The target was a helix-turn-helix transcriptional regulator from Bacillales. Its site comprised a loop and neighbouring helices, with basic, acidic and aromatic side chains close together.

Target sequence: MENNIKFLRRSQEFDISQEELAYAVGVTRQRIIQVESGEIPSAVLMLKISYFFNKDPREIWSGNLVVSTLRELRDKRTLKLNVE

Starting antibody Fv: VH: EVKLHQSGAELVNPGASVKISCKAPGYNGIFNITEWVKQRPGHGLEWIGEIEVDLGRTNYNEKFKDKATFTADTSSNTAYMQLSSLTSDDSAVYYCAKRRIKYWGQGTTVTVSS VL: DIELTQSPSSMYASLGERVTITCKASQDVDDELNWFQQKPGKSPKTLIYHDSKLMDGVPSRFSGSGSGQDYSLIISSLEFEDMGIYYCLQIYNKPYTFGGGTKLELK

Co-folded model of the target and the binder:
């Protein structure tokens, strides 16, 4: 899942490391590395990151993956949410 | 604007200790971390470690963990580095820095007499 | 520890010349690389942070580029005030580590 986390944490406003972001949202640095690389965060982690940056989750994560998943569910004529 | 003010030069005897201060009045970064760096001619620059001034959390370079001790005073926004058991190898210029070594202090020269 | 190897260790250049200084890291540092200048008897002055971001007040003739393990500081047209020693610094993994420096002298 494409995201702007690296851009946001390195912006002039924040200018923090992966370790510092991990501390702020209560996860390991490795978890931040995974999420920045495109792994889908839990709903709770997504909300914590969004709260930290004071942004809507859709400003941080691109809608491309979500749109693709919804299209796949519609094509199977069932509405299934892939929540991890 | 980030302004860092370090304590003045020190001339000290071998085996003594010295405490260097780094003030950052009005600093308002999200994480208030002060980094410490050693510069000695012919030996380049070395990261000593860091302290988070508001939380007191420290990280030391393993090389310096038995040499340096970090403390802080949140109310004055001041970080301290104490160097113990001084030898001639500790004679250097010591810098504090902020925002992962983006902003540098003016430096504090420590000279350990022979 | 991540080792940074700067090249060249020293160089001479003429006013107006394009200068390139390189920094090679022993592993990927994910653009977490700063460049700073130090003049004799002075404290360091950061020029570039996060590989390519210019500090306020630094002339636009300075730029940074690179990715992964390979980074460069570029001075597009050398000026007299640019003499000094240039260092790279990685802030990706602790301990943070420095390059050995590049001494830039006027030809």
């Amino acid at each position: 899942m494409e995201n702007n986390i690296k851009f946001l944490r390195r912006s002039q406003e924040f200018d923090i490391s992966q370790e510092e972001l991990a501390y702020a949202v209560g996860v390991t640095r490795q978890r931040i590395i995974q999420v920045e690389s495109g792994e889908i965060p839990s709903a709770v982690l997504m909300l914590k990151i969004s709260y930290f940056f004071n942004k809507d989750p859709r400003e941080i994560w691109s809608g491309n993956l979500v749109v693709s998943t919804l299209r796949e569910l519609r094509d199977k004529r069932t509405l299934k949410l892939n929540v991890e | 604007e980030v302004k860092l003010h370090q304590s003045g030069a020190e001339l000290v005897n071998p085996g003594a200790s010295v405490k260097i201060s780094c003030k950052a009045p009005g600093y308002n970064g999200i994480f208030n971390i002060t980094e410490w760096v050693k510069q000695r001619p012919g030996h380049g620059l070395e990261w000593i470690g860091e302290i988070e001034v508001d939380l007191g959390r420290t990280n030391y370079n393993e090389k310096f963990k038995d040499k340096a001790t970090f403390t802080a005073d949140t109310s004055s926004n001041t970080a301290y580095m104490q160097l113990s058991s001084l030898t001639s190898d500790d004679s250097a210029v010591y810098y504090c820095a902020k925002r992962r070594i983006k902003y540098w202090g003016q430096g504090t020269t420590v000279t350990v007499s022979s | 520890d991540i080792e940074l190897t700067q090249s060249p260790s020293s160089m001479y250049a003429s006013l107006g010349e394009r200068v390139t200084i390189t920094c090679k890291a022993s592993q990927d540092v994910d653009d977490e690389l700063n460049w700073f200048q130090q003049k004799p008897g002075k404290s360091p002055k950061t020029l570039i942070y996060h590989d390519s971001k210019l500090m306020d007040g630094v002339p636009s003739r300075f730029s940074g580029s690179g990715s992964g393990q390979d980074y460069s500081l570029i001075i597009s047209s050398l000026e007299f005030e640019d003499m000094g020693i240039y260092y790279c610094l990685q802030i990706y993994n602790k301990p943070y580590t420095f390059g050995g420096g590049t001494k830039l002298e006027l030809k």

All structures and binding outcomes described here were computed, not measured. Numbering is sequential along each chain. Antibody residues are labelled heavy or light, and unlabelled numbered residues belong to the target. Each variant was built from and compared with the incumbent, the best design so far.

## Variant 1

Threonine in place of heavy Ile33, with glycine in place of heavy Arg100, was predicted to be severely deleterious. The isoleucine had rested against Glu20, while the arginine had paired with Asp15, touched Ser17 and hydrogen-bonded to the Ile16 backbone. No reliable pose emerged, perhaps because glycine offered the target loop no side chain.

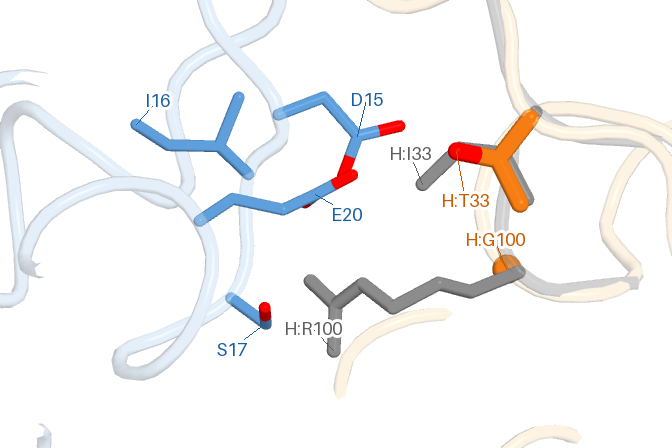
Heavy Gly100 and Thr33 overlaid on the earlier pose near Asp15, Ile16 and Glu20, with old side chains gray, new ones orange and target residues blue. These views use one predicted model apiece and draw its polar contacts as dashes; the description keeps to bonds found in a majority of the models.

## Variant 2

With lysine in place of light Glu32 and isoleucine in place of light Tyr49, the design came out far behind in the prediction. The glutamate had formed salt bridges with Arg9 and Arg10, whereas the framework tyrosine had only grazed Gln12. Charge repulsion plausibly explained why the antibody could not be placed with confidence.

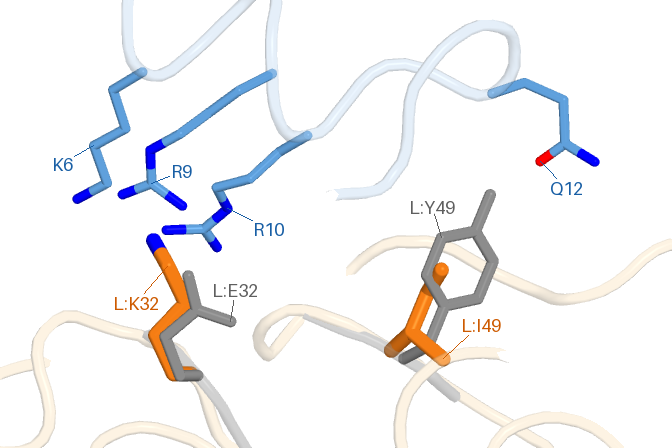
Light Lys32 and Ile49 overlaid on the earlier pose near Arg9, Arg10 and Gln12.

## Variant 3

Lysine in place of heavy Arg99 and isoleucine in place of light Glu32 were expected to give a much weaker binder. The arginine had lain against Asp15. Lysine preserved its charge, but isoleucine could not pair with Arg9 and Arg10, making it the likelier cause, although the new pose was uncertain.

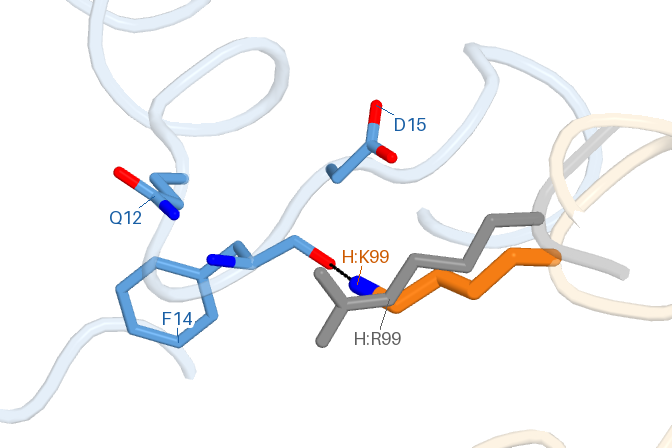
Heavy Lys99 near Gln12, Phe14 and Asp15.

## Variant 4

Arginine in place of heavy Phe31, with glutamate in place of heavy Tyr103, was predicted to be neutral. The arginine preserved packing against Ile16 and Glu20 and added a salt bridge to the latter; heavy position 103 stayed out of contact. Heavy Arg100 lost its bridge to Asp15, possibly offsetting that gain. The starting design remained the incumbent.

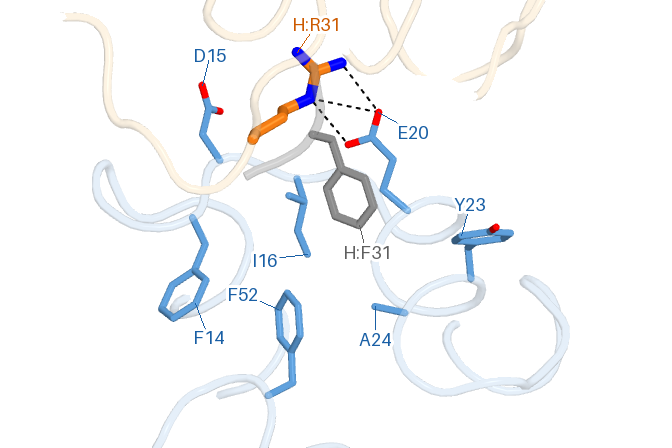
Heavy Arg31 among Ile16, Glu20 and Tyr23.

## Variant 5

The modelled interface improved with alanine in place of light Asp51, and this variant became the incumbent. Neither side chain at this CDR-L2 position steadily touched the target, so the effect was presumably indirect. Heavy Arg57 gained contacts with Glu19 and Tyr23, and heavy Arg100 no longer sat near the like-charged Arg9, although light-chain hydrogen bonds to Arg10 and Asp15 disappeared.

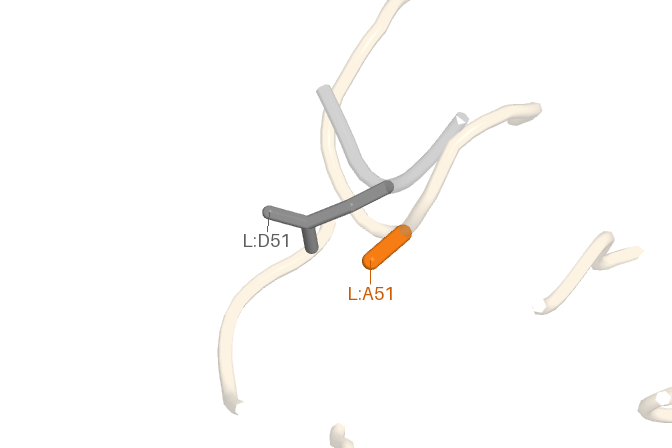
Light Ala51, with no target residue close enough to draw.

## Variant 6

A variant with isoleucine in place of heavy Arg99 and arginine in place of light Glu32 was predicted to bind far more weakly. In the incumbent, heavy Arg99 had engaged Asp15 and the Gln12 backbone. Isoleucine could supply neither polar interaction, and the new arginine probably repelled Arg9 and Arg10. No convincing complex resulted.

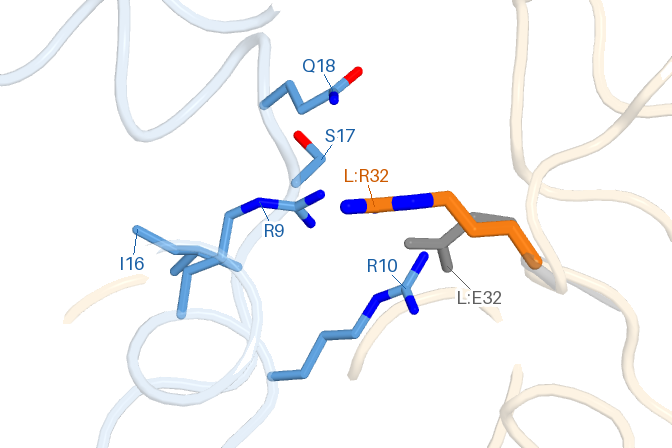
Light Arg32 overlaid on the earlier pose beside Arg9 and Arg10.

## Variant 7

Glutamate in place of heavy Arg99, with alanine in place of light Asp30, fell far behind in the prediction. The aspartate had bridged to Lys6 and Arg10. Removing it while putting an acid near Asp15 may have spoiled charge matching in both regions, but the binding geometry was unresolved.

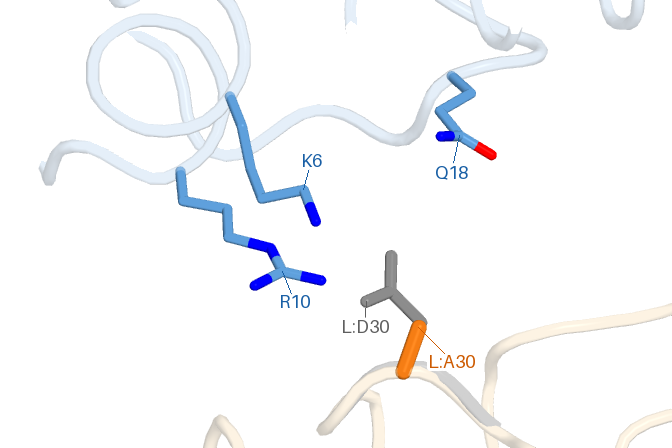
Light Ala30 overlaid on the earlier pose near Lys6 and Arg10.

## Variant 8

With phenylalanine in place of heavy Ile33 and asparagine in place of heavy Arg100, the modelled interface deteriorated. Phenylalanine maintained the contact with Glu20. Asparagine merely brushed Asp15, where arginine had extended along Asp15, Ile16 and Ser17, suggesting that reach mattered.

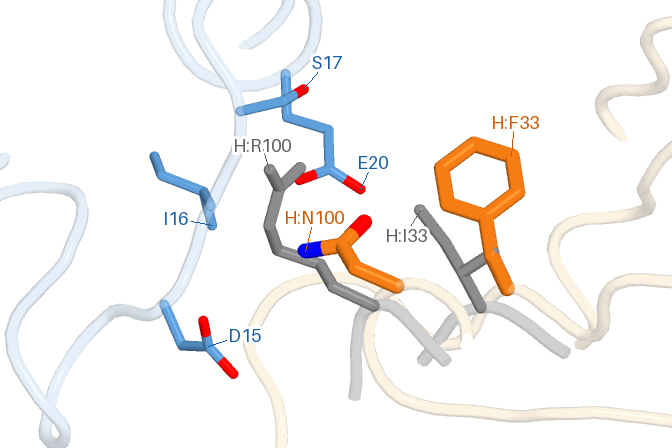
Heavy Asn100 and Phe33 near Asp15, Ile16, Ser17 and Glu20.

## Variant 9

Tryptophan in place of heavy Phe31 and glycine in place of heavy Arg57 were together predicted to be strongly deleterious. Tryptophan met the same partners as phenylalanine: Ile16, Glu20 and Tyr23. Glycine gave up the Glu19 salt bridge and Tyr23 packing. Either those losses or the bulkier ring could have been responsible.

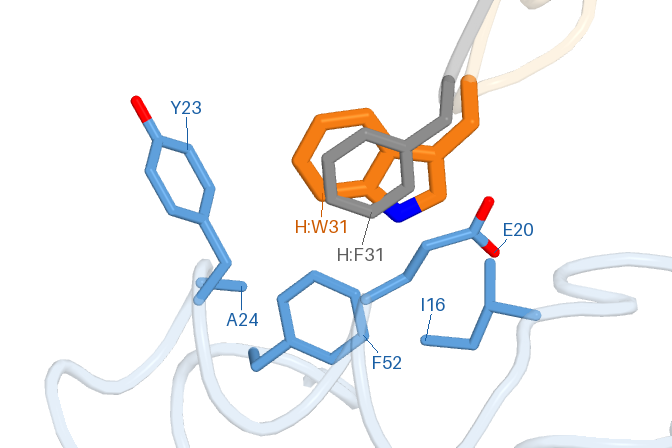
Heavy Trp31 among Ile16, Glu20 and Tyr23.

## Variant 10

Isoleucine in place of light Val29 left predicted binding essentially unchanged and was not retained. Neither residue made steady target contact. The bridge from heavy Arg57 to Glu19 lapsed, hinting that it contributed little.

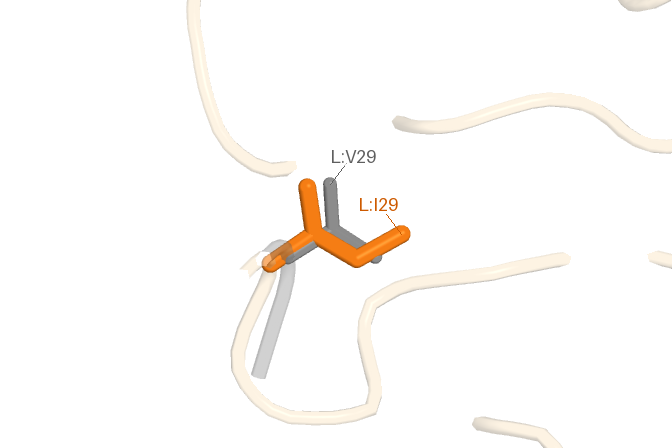
Light Ile29, with no target residue close enough to draw.

## Variant 11

Histidine in place of heavy Arg100, with glycine in place of light Tyr92, came out level in the prediction, and the incumbent stood. Histidine stayed against Asp15 and Ile16 and hydrogen-bonded to Glu20, apparently an adequate replacement. Light position 92 bonded to Arg29 through its own backbone, which glycine could still do.

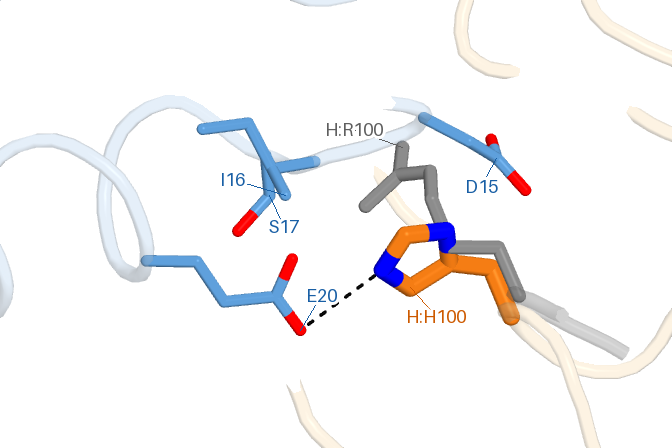
Heavy His100 beside Asp15, Ile16 and Glu20.

## Variant 12

Isoleucine in place of heavy Arg57 and proline in place of light Ile91 were expected to give a stronger binder, and both were carried forward. Isoleucine surrendered the Glu19 bridge but still lay against Tyr23, a suitable partner for a nonpolar side chain. Light position 91 made no steady contact before or after. Elsewhere, heavy Arg100 gained bonds to Glu20 and the Asp15 backbone, which may have helped, though neither substitution was tested alone.

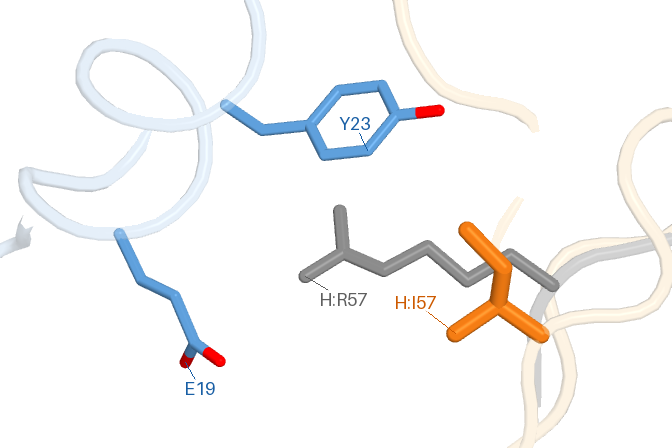
Heavy Ile57 near Glu19 and Tyr23.

## Variant 13

The modelled interface deteriorated sharply with alanine in place of light Lys94. This CDR-L3 lysine had formed the remaining salt bridge to Glu19, and alanine made no lasting contact. As the only substitution, it pointed directly to the importance of that charge pair.

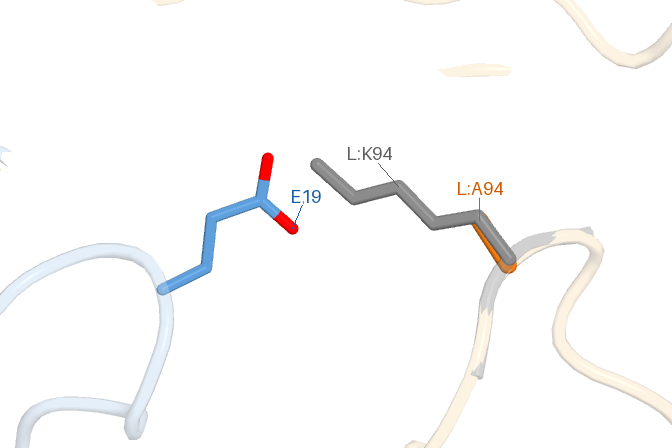
Light Ala94 near Glu19.

## Variant 14

With valine in place of heavy Phe31 and methionine in place of light Asp30, the antibody was predicted to bind much more weakly. Valine offered less surface to Ile16, Glu20 and Tyr23, and methionine could not pair with Lys6. Any relief of repulsion from Glu36 seemed insufficient, and no dependable pose was found.

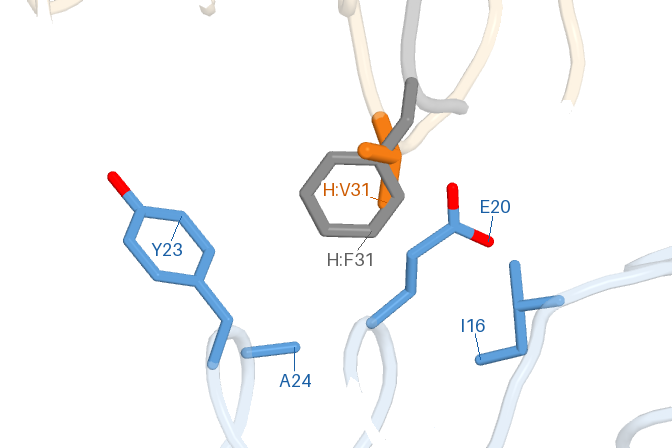
Heavy Val31 with Ile16, Glu20 and Tyr23.

## Variant 15

Threonine in place of heavy Ile33, with lysine in place of light Met55, came out ahead in the prediction and became the incumbent. Threonine only skimmed Glu20, where isoleucine had packed, and light position 55 stayed out of contact. Heavy Arg99 switched its salt bridge from Asp15 to Glu20 and bonded to the Asp15 backbone, perhaps using room left by the smaller residue. Threonine's presence here suggested that glycine had been the liability in variant 1.

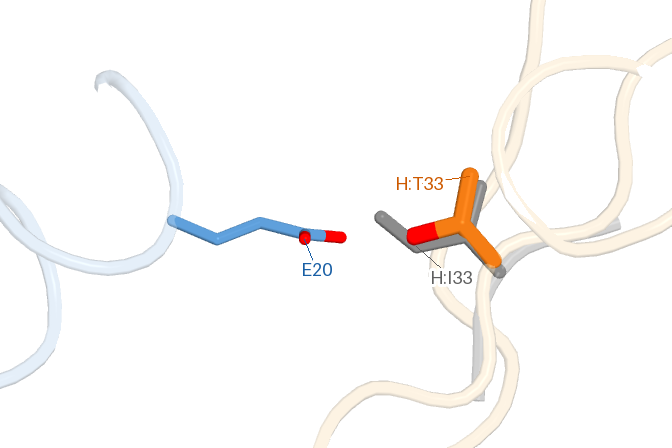
Heavy Thr33 near Glu20.

## Variant 16

Tryptophan in place of heavy Phe31, with tyrosine in place of light Lys94, was predicted to be highly deleterious. Tryptophan kept the existing packing and added a hydrogen bond to Glu20, but heavy Arg99 returned its bridge to Asp15. Tyrosine scarcely reached Glu19. Given variant 13, losing the lysine's salt bridge was the likelier cause.

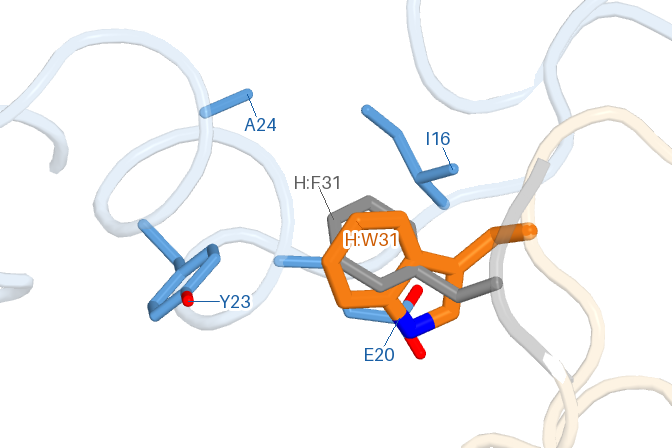
Heavy Trp31 beside Ile16, Glu20 and Tyr23.

## What the target favored

Variant 15 was the best overall, with a confidently modelled interface, and was predicted to bind far more tightly than the starting design. It carried heavy Thr33 and Ile57 and light Ala51, Lys55 and Pro91.

Final sequence: VH: EVKLHQSGAELVNPGASVKISCKAPGYNGIFNTTEWVKQRPGHGLEWIGEIEVDLGITNYNEKFKDKATFTADTSSNTAYMQLSSLTSDDSAVYYCAKRRIKYWGQGTTVTVSS VL: DIELTQSPSSMYASLGERVTITCKASQDVDDELNWFQQKPGKSPKTLIYHASKLKDGVPSRFSGSGSGQDYSLIISSLEFEDMGIYYCLQPYNKPYTFGGGTKLELK

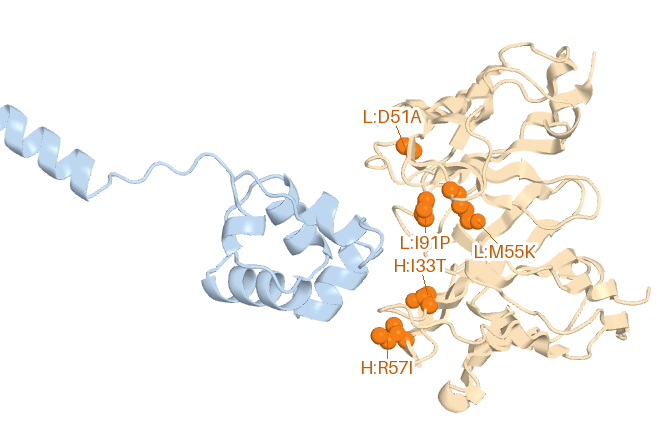
The final complex, with the target pale blue, the antibody pale orange and substituted side chains as orange spheres.

The predictions favored charge matched region by region. Acids at light positions 30 and 32 faced Lys6, Arg9 and Arg10, basic residues at heavy positions 99, 100 and 102 met Asp15 and Glu20, and light Lys94 paired with Glu19. Nonpolar packing came from heavy Phe31 against Ile16 and Tyr23, and from aliphatic residues at heavy positions 55 and 57 against Tyr23. Heavy Arg31 and heavy His100 appeared tolerable in the combinations tried.

The clearest predicted liability was removing the charge of light Lys94. Paired substitutions also argued, less directly, against replacing the acids at light positions 30 and 32, shortening heavy Arg100 to glycine or asparagine, or putting valine or tryptophan at heavy position 31.